Nanobody variants against the RpfG response regulatory domain

The starting design was a 125-residue nanobody (VHH) seated against a helix and the neighbouring strand of its target, the response regulatory domain of the cyclic di-GMP phosphodiesterase RpfG from Xanthomonas campestris pv. campestris. All structures here, and all gains, losses and ties in binding, were computational estimates rather than measurements.

Target sequence: NIVIVDDQMSARTMLRHVIEDIAPELKVYDFGDPLDALSWCEAGRVDLLLLDYRMPGMDGLEFARRLRRLPSHRDIPIILITIVGDEPIRQAALEAGVIDFLVKPIRPRELRARCSNLL

Starting binder sequence: EVQLVESGGGLVQPGGSLRLSCAASGFTISIYNLAWFRQAPGKEREGVSGIRVPSGSTYYADSVKGRFTISSDNAKNTVYLQMNSLRPEDTAVYYCARYVRLSYGGRPRIQVLYWGKGTLVTVSS

In silico complex, binder last:
Amino acid sequence: NIVIVDDQMSARTMLRHVIEDIAPELKVYDFGDPLDALSWCEAGRVDLLLLDYRMPGMDGLEFARRLRRLPSHRDIPIILITIVGDEPIRQAALEAGVIDFLVKPIRPRELRARCSNLL
Amino acid sequence: EVQLVESGGGLVQPGGSLRLSCAASGFTISIYNLAWFRQAPGKEREGVSGIRVPSGSTYYADSVKGRFTISSDNAKNTVYLQMNSLRPEDTAVYYCARYVRLSYGGRPRIQVLYWGKGTLVTVSS
């Protein structure tokens, strides 16, 4: 199961398309609301999380921190999606358990490579 | 373990009122979405009302608007369904549910993650 959390529909759609192209057998769950996503992750199995940093209500750092408090979710690969100018948060994100980063605008080739390495 | 336990069902005459309770355990309702569904004999389970507890936003099926009210009490970790002006067609087993909204690439859908065991409401003379 792959989880996508991004408040922007166009971003979620692009990410879903790339994942479905490289691994059509995988189930993809996408969420515009991080609380819905966190609730789903608590109840389900997650193999990879694509997590937007800038979201209203709960940003990607807070999401990652809450997810990591769940023992069964300690080792889930998290890729944090940022924009140019977000570089200062990278140390805090690594401390929160994020393992990789992508910068918007997302290039499908780059996304494919990073997801293939983790899957 | 996540559990949802409904109570408050029973026999009531048409035009009467009942208040259903859904006591949650294993999680704190304040950051989750909860809903009531019902299933009449021989029919599919249908959504009745929902609440997004963080925002307080509520939803009602057209068949119950103006008669039913969903609410929550974070201190008691409980969600309620106040049912007024009950009709025989409201007869059903009522289920509490915790749900999430999936975007599905821009097509919003709900997914129920946990169901309660149900409480029977019978509206009859």

Numbering is sequential along each chain and follows no antibody scheme. In CDR1, binder Y32 lay against target S39 and E42 and hydrogen-bonded to the latter, while binder N33 hydrogen-bonded to target D36. In CDR2, binder R52 formed a salt bridge with target D33, and binder P54 rested on target L35. CDR3 supplied the remaining contacts, covering the target helix from D36 to A43, the strand at D30 and F31 and the loop between them, and reaching target R12 and R16. This design was the first running best.

1. L102I and G106E, when placed together in the running best, left predicted binding to the target about where it was. In CDR3, L102 had rested on target F31, and isoleucine reached target Y29 as well. Glutamate at 106 turned a glancing contact with target M9 into a fuller one. The extra contact brought no net benefit, and neither mutation was kept.

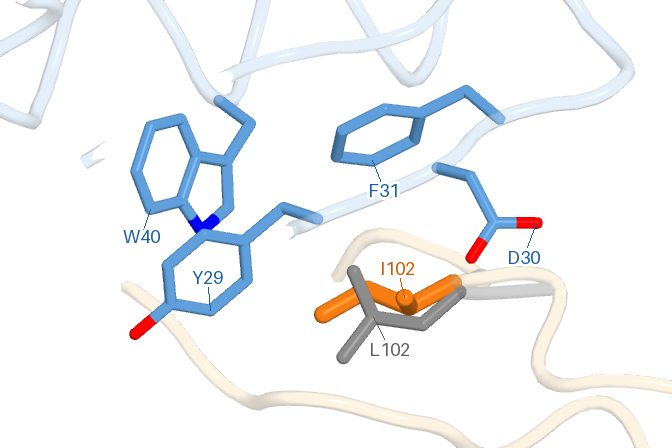
Binder L102I beside target Y29, D30, F31 and W40, with the old side chain in gray, the new one in orange and target residues in blue. These views use one predicted model apiece and draw its polar contacts as dashes; the text counts only contacts that most of the models share.

2. The Y99W variant was predicted to bind the target more strongly than the running best. In CDR3, Y99 had only grazed target D36, and tryptophan made no stable target contact. Elsewhere, binder L113 gained contact with target S39, while binder R101 lost its salt bridges to target D33 and D36. These contacts did not readily explain the gain, though the larger ring may have helped shape the loop. Y99W was carried forward.

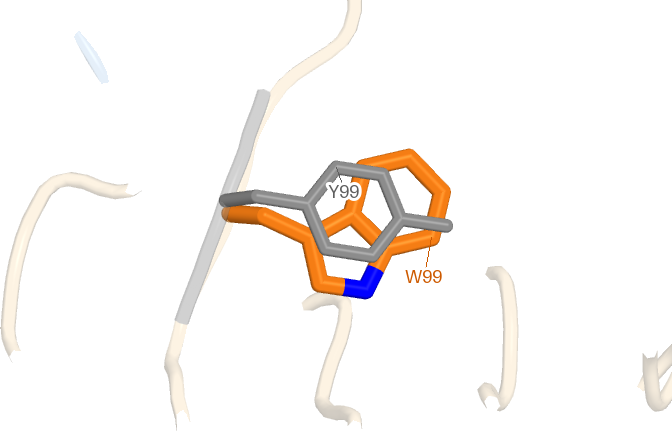
Binder Y99W, with no target residue near enough to be drawn.

3. For S103G, the prediction was essentially no change from the running best. The CDR3 serine had lain against target D30 and hydrogen-bonded to target R12 and the backbone of target G32. Glycine gave these up but kept the backbone-to-backbone hydrogen bond with target D30. Binder L113 also lost contact with target S39. The tie suggested that the side chain at 103 contributed little overall, and serine stayed.

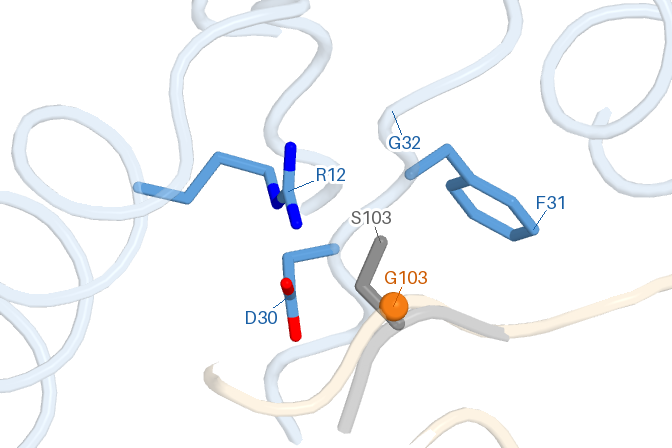
Binder S103G with target R12, D30, F31 and G32.

4. R98K, introduced into the running best, shifted predicted binding unfavorably. At the base of CDR3, arginine had made a hydrogen bond to target S39 and a salt bridge to target E42, whereas lysine only skimmed S39. Binder T28 and I29 picked up contacts, but binder Y32 and V100 no longer sat snugly on target E42 and S39, respectively. Because the charge was unchanged, arginine's reach and broad hydrogen-bonding group probably mattered. The mutation was dropped.

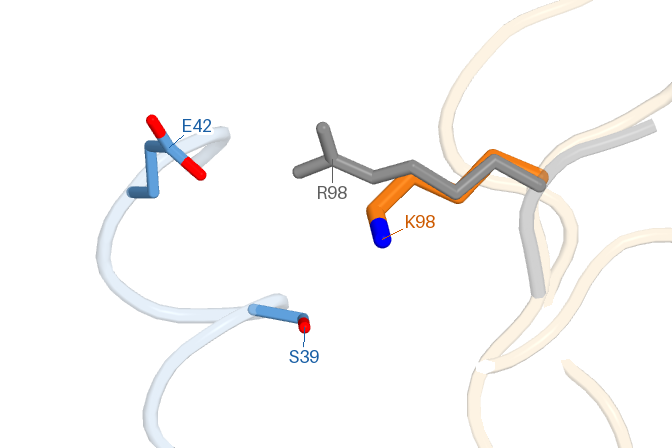
Binder R98K with target S39 and E42.

5. The Y114K variant was expected to bind less strongly than the running best. Y114, at the end of CDR3, had leaned on target A43. Lysine found no lasting partner, and binder V100 lost contact with target S39. A flat ring plausibly covered the alanine methyl group better than a flexible, charged chain could. Tyrosine was retained.

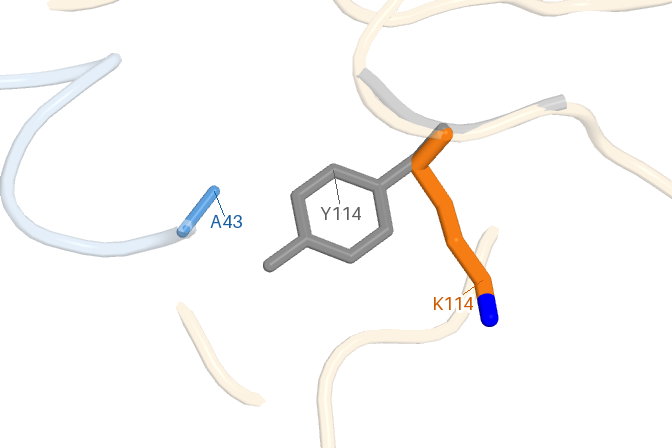
Binder Y114K with target A43.

6. Y32L was computed to be a regression from the running best. Leucine lost the CDR1 tyrosine's contact with target S39 and E42, including the hydrogen bond to E42. The backbone of binder T28 bonded to that glutamate instead, and binder T28 and I29 met target L70, apparently without making up the loss. Leucine has neither tyrosine's length nor its hydroxyl, and hydrophobicity alone seemed insufficient here. It was not kept.

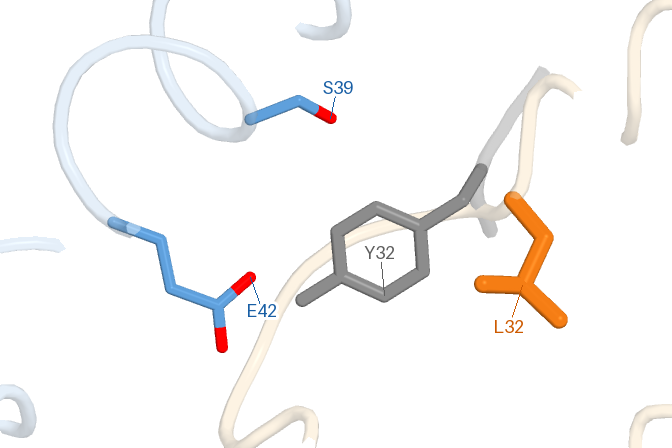
Binder Y32L with target S39 and E42.

7. Y32D, when placed in the running best, shifted modelled binding sharply for the worse. Aspartate hydrogen-bonded to target S39 but replaced neither the ring's surface nor its bond to target E42. Binder T28 again engaged target E42 and L70. Putting a negative charge near the target glutamate may have added to the cost of losing the ring. The running best was unchanged.

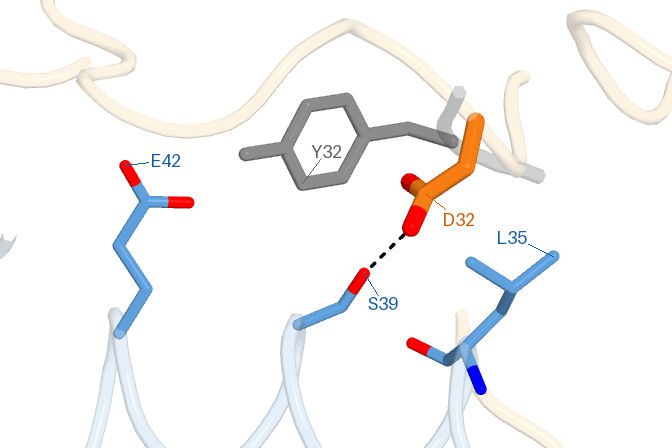
Binder Y32D with target L35, S39 and E42.

8. The Y32K variant was predicted to bind far less strongly than the running best. Although its charge complemented target E42, lysine settled on no target residue. Binder T28 and I29 gained contacts with target E42 and L38, respectively, while binder R101 lost its backbone hydrogen bond to target D36. Opposite charge alone appeared to be no substitute for the tyrosine's fit, and the mutation was dropped.

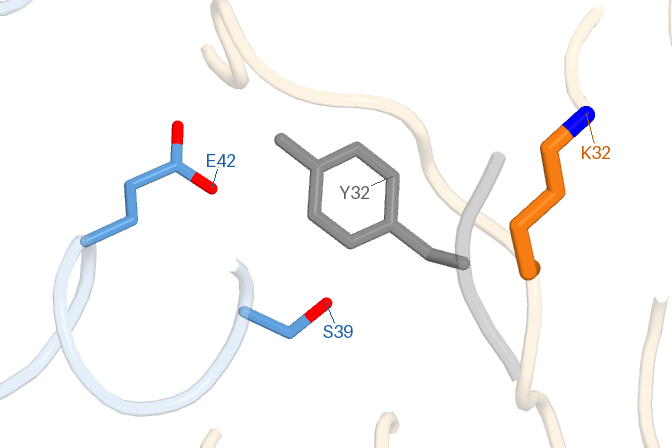
Binder Y32K with target S39 and E42.

9. For Y32R, the computed result was a step down from the running best. Arginine stayed against target S39 and formed a salt bridge with target E42 in place of tyrosine's hydrogen bond. Keeping these partners may explain why it cost less than lysine or aspartate, although leucine had suffered a similar setback without them. The tyrosine ring and hydroxyl still seemed the better match, and Y32 stayed.

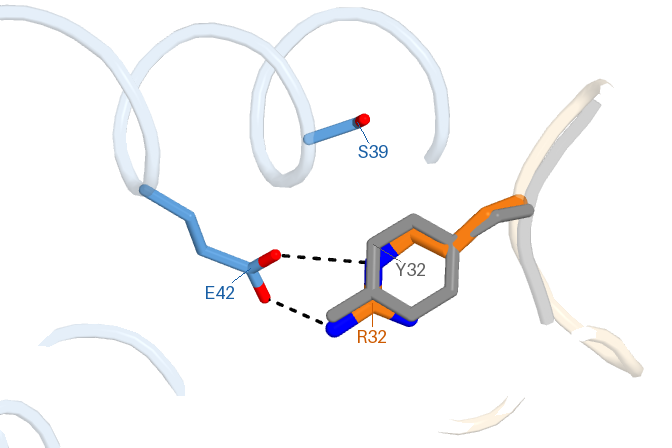
Binder Y32R with target S39 and E42.

10. Y32R and Q111P, placed together in the running best, greatly weakened predicted binding. Binder Y32 had engaged target S39 and E42, and Q111 in CDR3 had hydrogen-bonded to target W40. The variant could not be positioned reliably on the target, so its contacts were unknown. Since Y32R alone had cost less, proline probably added damage, perhaps by removing the glutamine's bond or constraining the loop backbone. Neither mutation was kept.

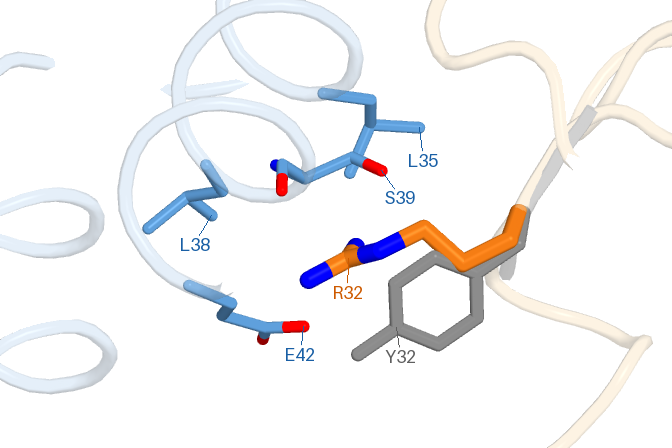
Binder Y32R, with the variant overlaid on the earlier design's pose, beside target L35, L38, S39 and E42.

11. The Y114M variant was modelled as binding more weakly than the running best. Methionine did not maintain the contact with target A43. Binder R98 also lost its bonds to target S39 and E42, and binder V100 came away from target S39. An uncharged chain had now fallen short as lysine did, which pointed to the ring's shape as the useful feature. Tyrosine stayed.

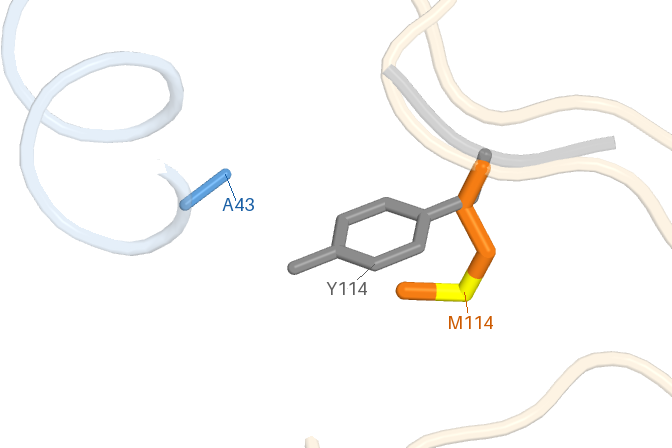
Binder Y114M with target A43.

12. G105R was a large predicted improvement on the running best. The CDR3 glycine had brushed target R16 and D30, and arginine made similarly faint contact with target R16 and E20. The clearer change was next door, where binder Y104 came to lie along target K27, V28 and Y29. Binder V100 lost contact with target S39, and binder S103 loosened from target D30 and G32. The benefit may therefore have come from a repositioned loop, since the arginine formed no salt bridge with the target. G105R was carried forward alongside Y99W.

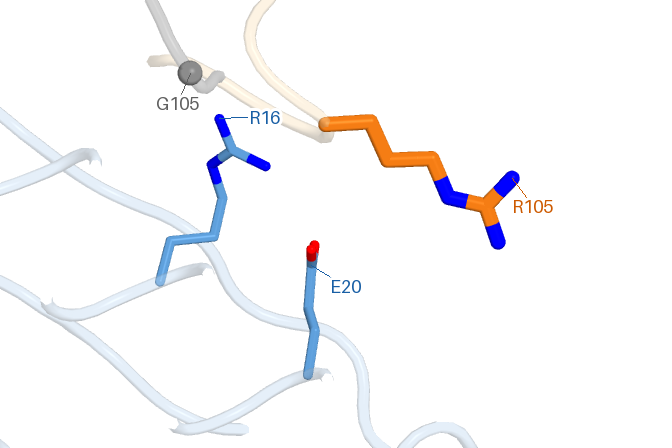
Binder G105R, with the old binder overlaid on the new pose, beside target R16 and E20.

13. Y104I, introduced into the running best, left computed binding much as it was. The CDR3 tyrosine had spanned target K27, V28 and Y29, while isoleucine touched only Y29. A smaller hydrophobic side chain seemed sufficient, which cast doubt on the ring's wider footprint as the source of the preceding gain. The mutation was not adopted.

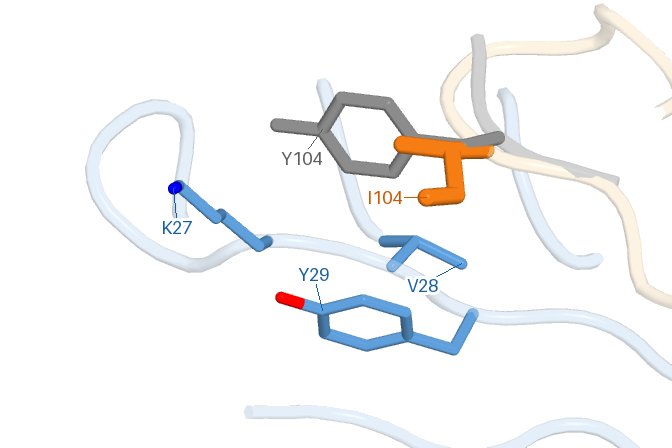
Binder Y104I with target K27, V28 and Y29.

14. The variant carrying P54Y and L102V was predicted to bind more strongly than the running best. Tyrosine at 54 in CDR2 rested on target L35, as proline had. Valine at 102 kept the contacts with target Y29 and F31 that leucine made by this stage. Binder I31 gained contact with target L35 and binder S103 settled back against target D30, while binder Y104 left target V28. Better coverage of the target leucine or a closer fit along the strand could have helped, but neither mutation was tested alone. Both were carried forward.

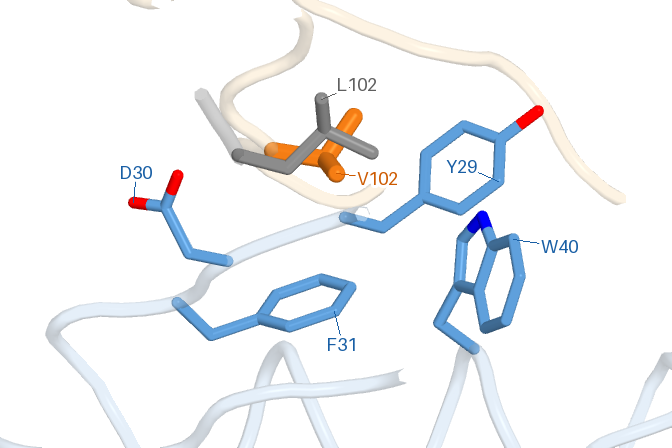
Binder L102V with target Y29, D30, F31 and W40.

15. R52K with L113G was a large predicted regression from the running best. Lysine in CDR2 preserved the salt bridges that R52 now made with target D33 and D36. Glycine in CDR3 lost all of L113's contact with target S39, W40 and A43. Binder R98 also lost its hydrogen bonds to target S39, and binder S103 eased off target D30. Removing the leucine's hydrophobic bulk was the likelier cause, though the pairing left this unproven. Neither mutation was kept.

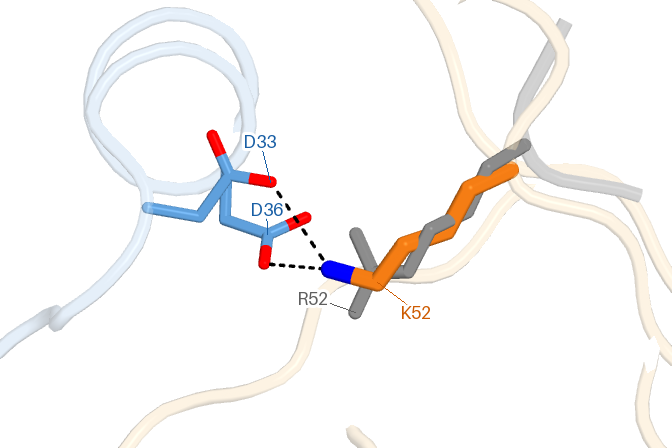
Binder R52K with target D33 and D36.

16. S103F and Y114D, when placed in the running best, moved expected binding in the unfavorable direction. Phenylalanine kept serine's contact and backbone bond with target D30 and also reached target M9. Aspartate lost the contact with target A43, and binder R98 no longer bonded to target S39. The result resembled the earlier losses of the ring at 114, but a cost from S103F could not be excluded. Both were dropped.

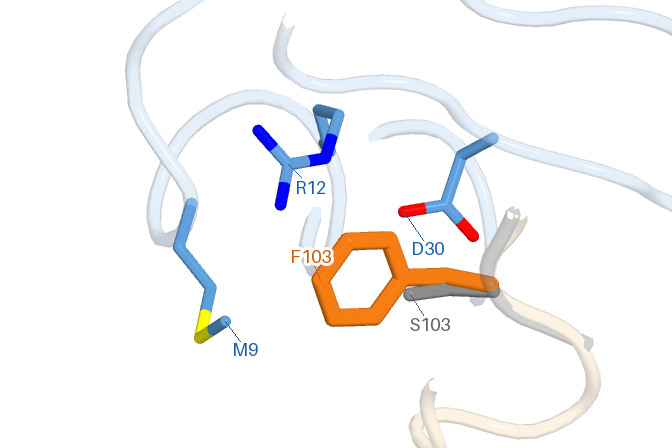
Binder S103F with target M9, R12 and D30.

17. The Y114F variant was predicted to bind about as strongly as the running best. Phenylalanine sat against target A43 just as tyrosine had. Set beside the lysine and methionine variants, this suggested that the aromatic ring mattered and its hydroxyl was dispensable. The running best kept Y114.

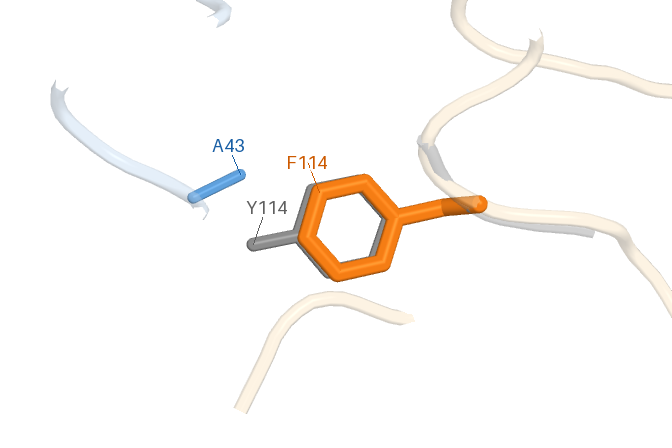
Binder Y114F with target A43.

18. For R98P with Y114L, the prediction was a steep decline from the running best. Proline could not make arginine's hydrogen bonds to the side chain and backbone of target S39, and leucine did not hold target A43. Binder L113 came away from target S39 and A43, and binder S103 loosened from target D30, although binder R101 regained salt bridges to target D33 and D36. Changing both ends of CDR3 probably unsettled its seat on the helix, but each mutation's share was unknown. Neither was kept.

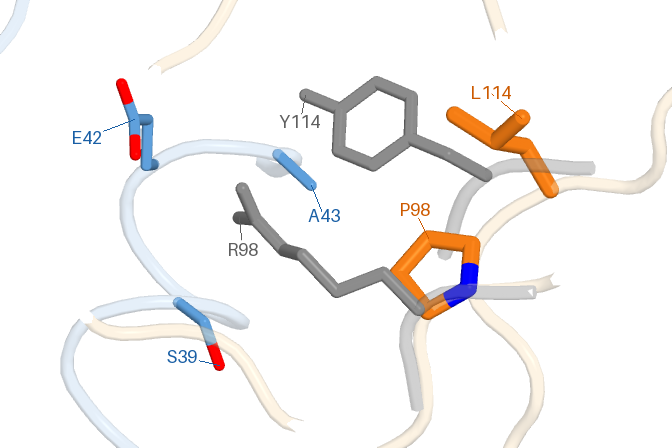
Binder R98P and Y114L with target S39, E42 and A43.

The overall best was variant 14, which carried P54Y, Y99W, L102V and G105R. It was predicted to bind far more strongly than the starting design, and its interface was modelled with confidence.

Final binder sequence: EVQLVESGGGLVQPGGSLRLSCAASGFTISIYNLAWFRQAPGKEREGVSGIRVYSGSTYYADSVKGRFTISSDNAKNTVYLQMNSLRPEDTAVYYCARWVRVSYRGRPRIQVLYWGKGTLVTVSS

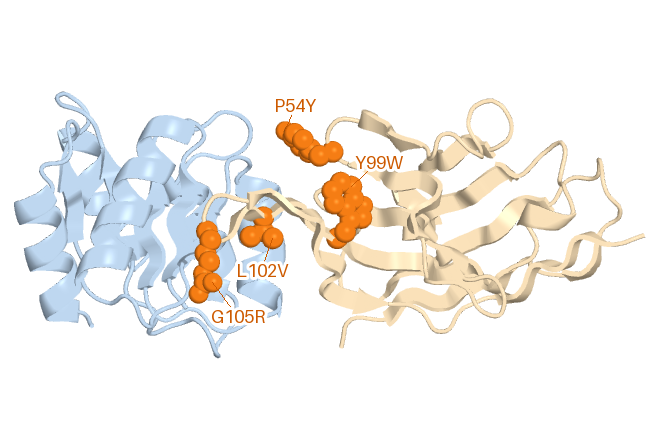
The whole final complex, with the target in pale blue, the binder in pale orange and the side chains that differ from the start as orange spheres.

Overall, the predictions favored a binder that closely covered the target helix around S39, W40, E42 and A43. That meant tyrosine at binder position 32, arginine at 98 and an aromatic ring at 114. Paired mutations also supported keeping the bulky L113 and the hydrogen-bonding Q111. Binder N33 and R52 supplied polar and positive partners for the acidic patch at target D33 and D36, binder V100 lay against target D36 and W40, and binder I31 and Y54 covered target L35, though none of these was tested alone.

Along the target strand, the favored designs had an aliphatic side chain at binder position 102, a backbone hydrogen bond from 103, and a hydrophobic contact from 104, where tyrosine and isoleucine served about equally. Binder W99 and R105 were favored despite little direct contact, possibly through loop shape. The predictions argued against leucine or charged residues at 32, lysine at 98 and non-aromatic residues at 114, and, less certainly, against proline at 98 or 111 and glycine at 113.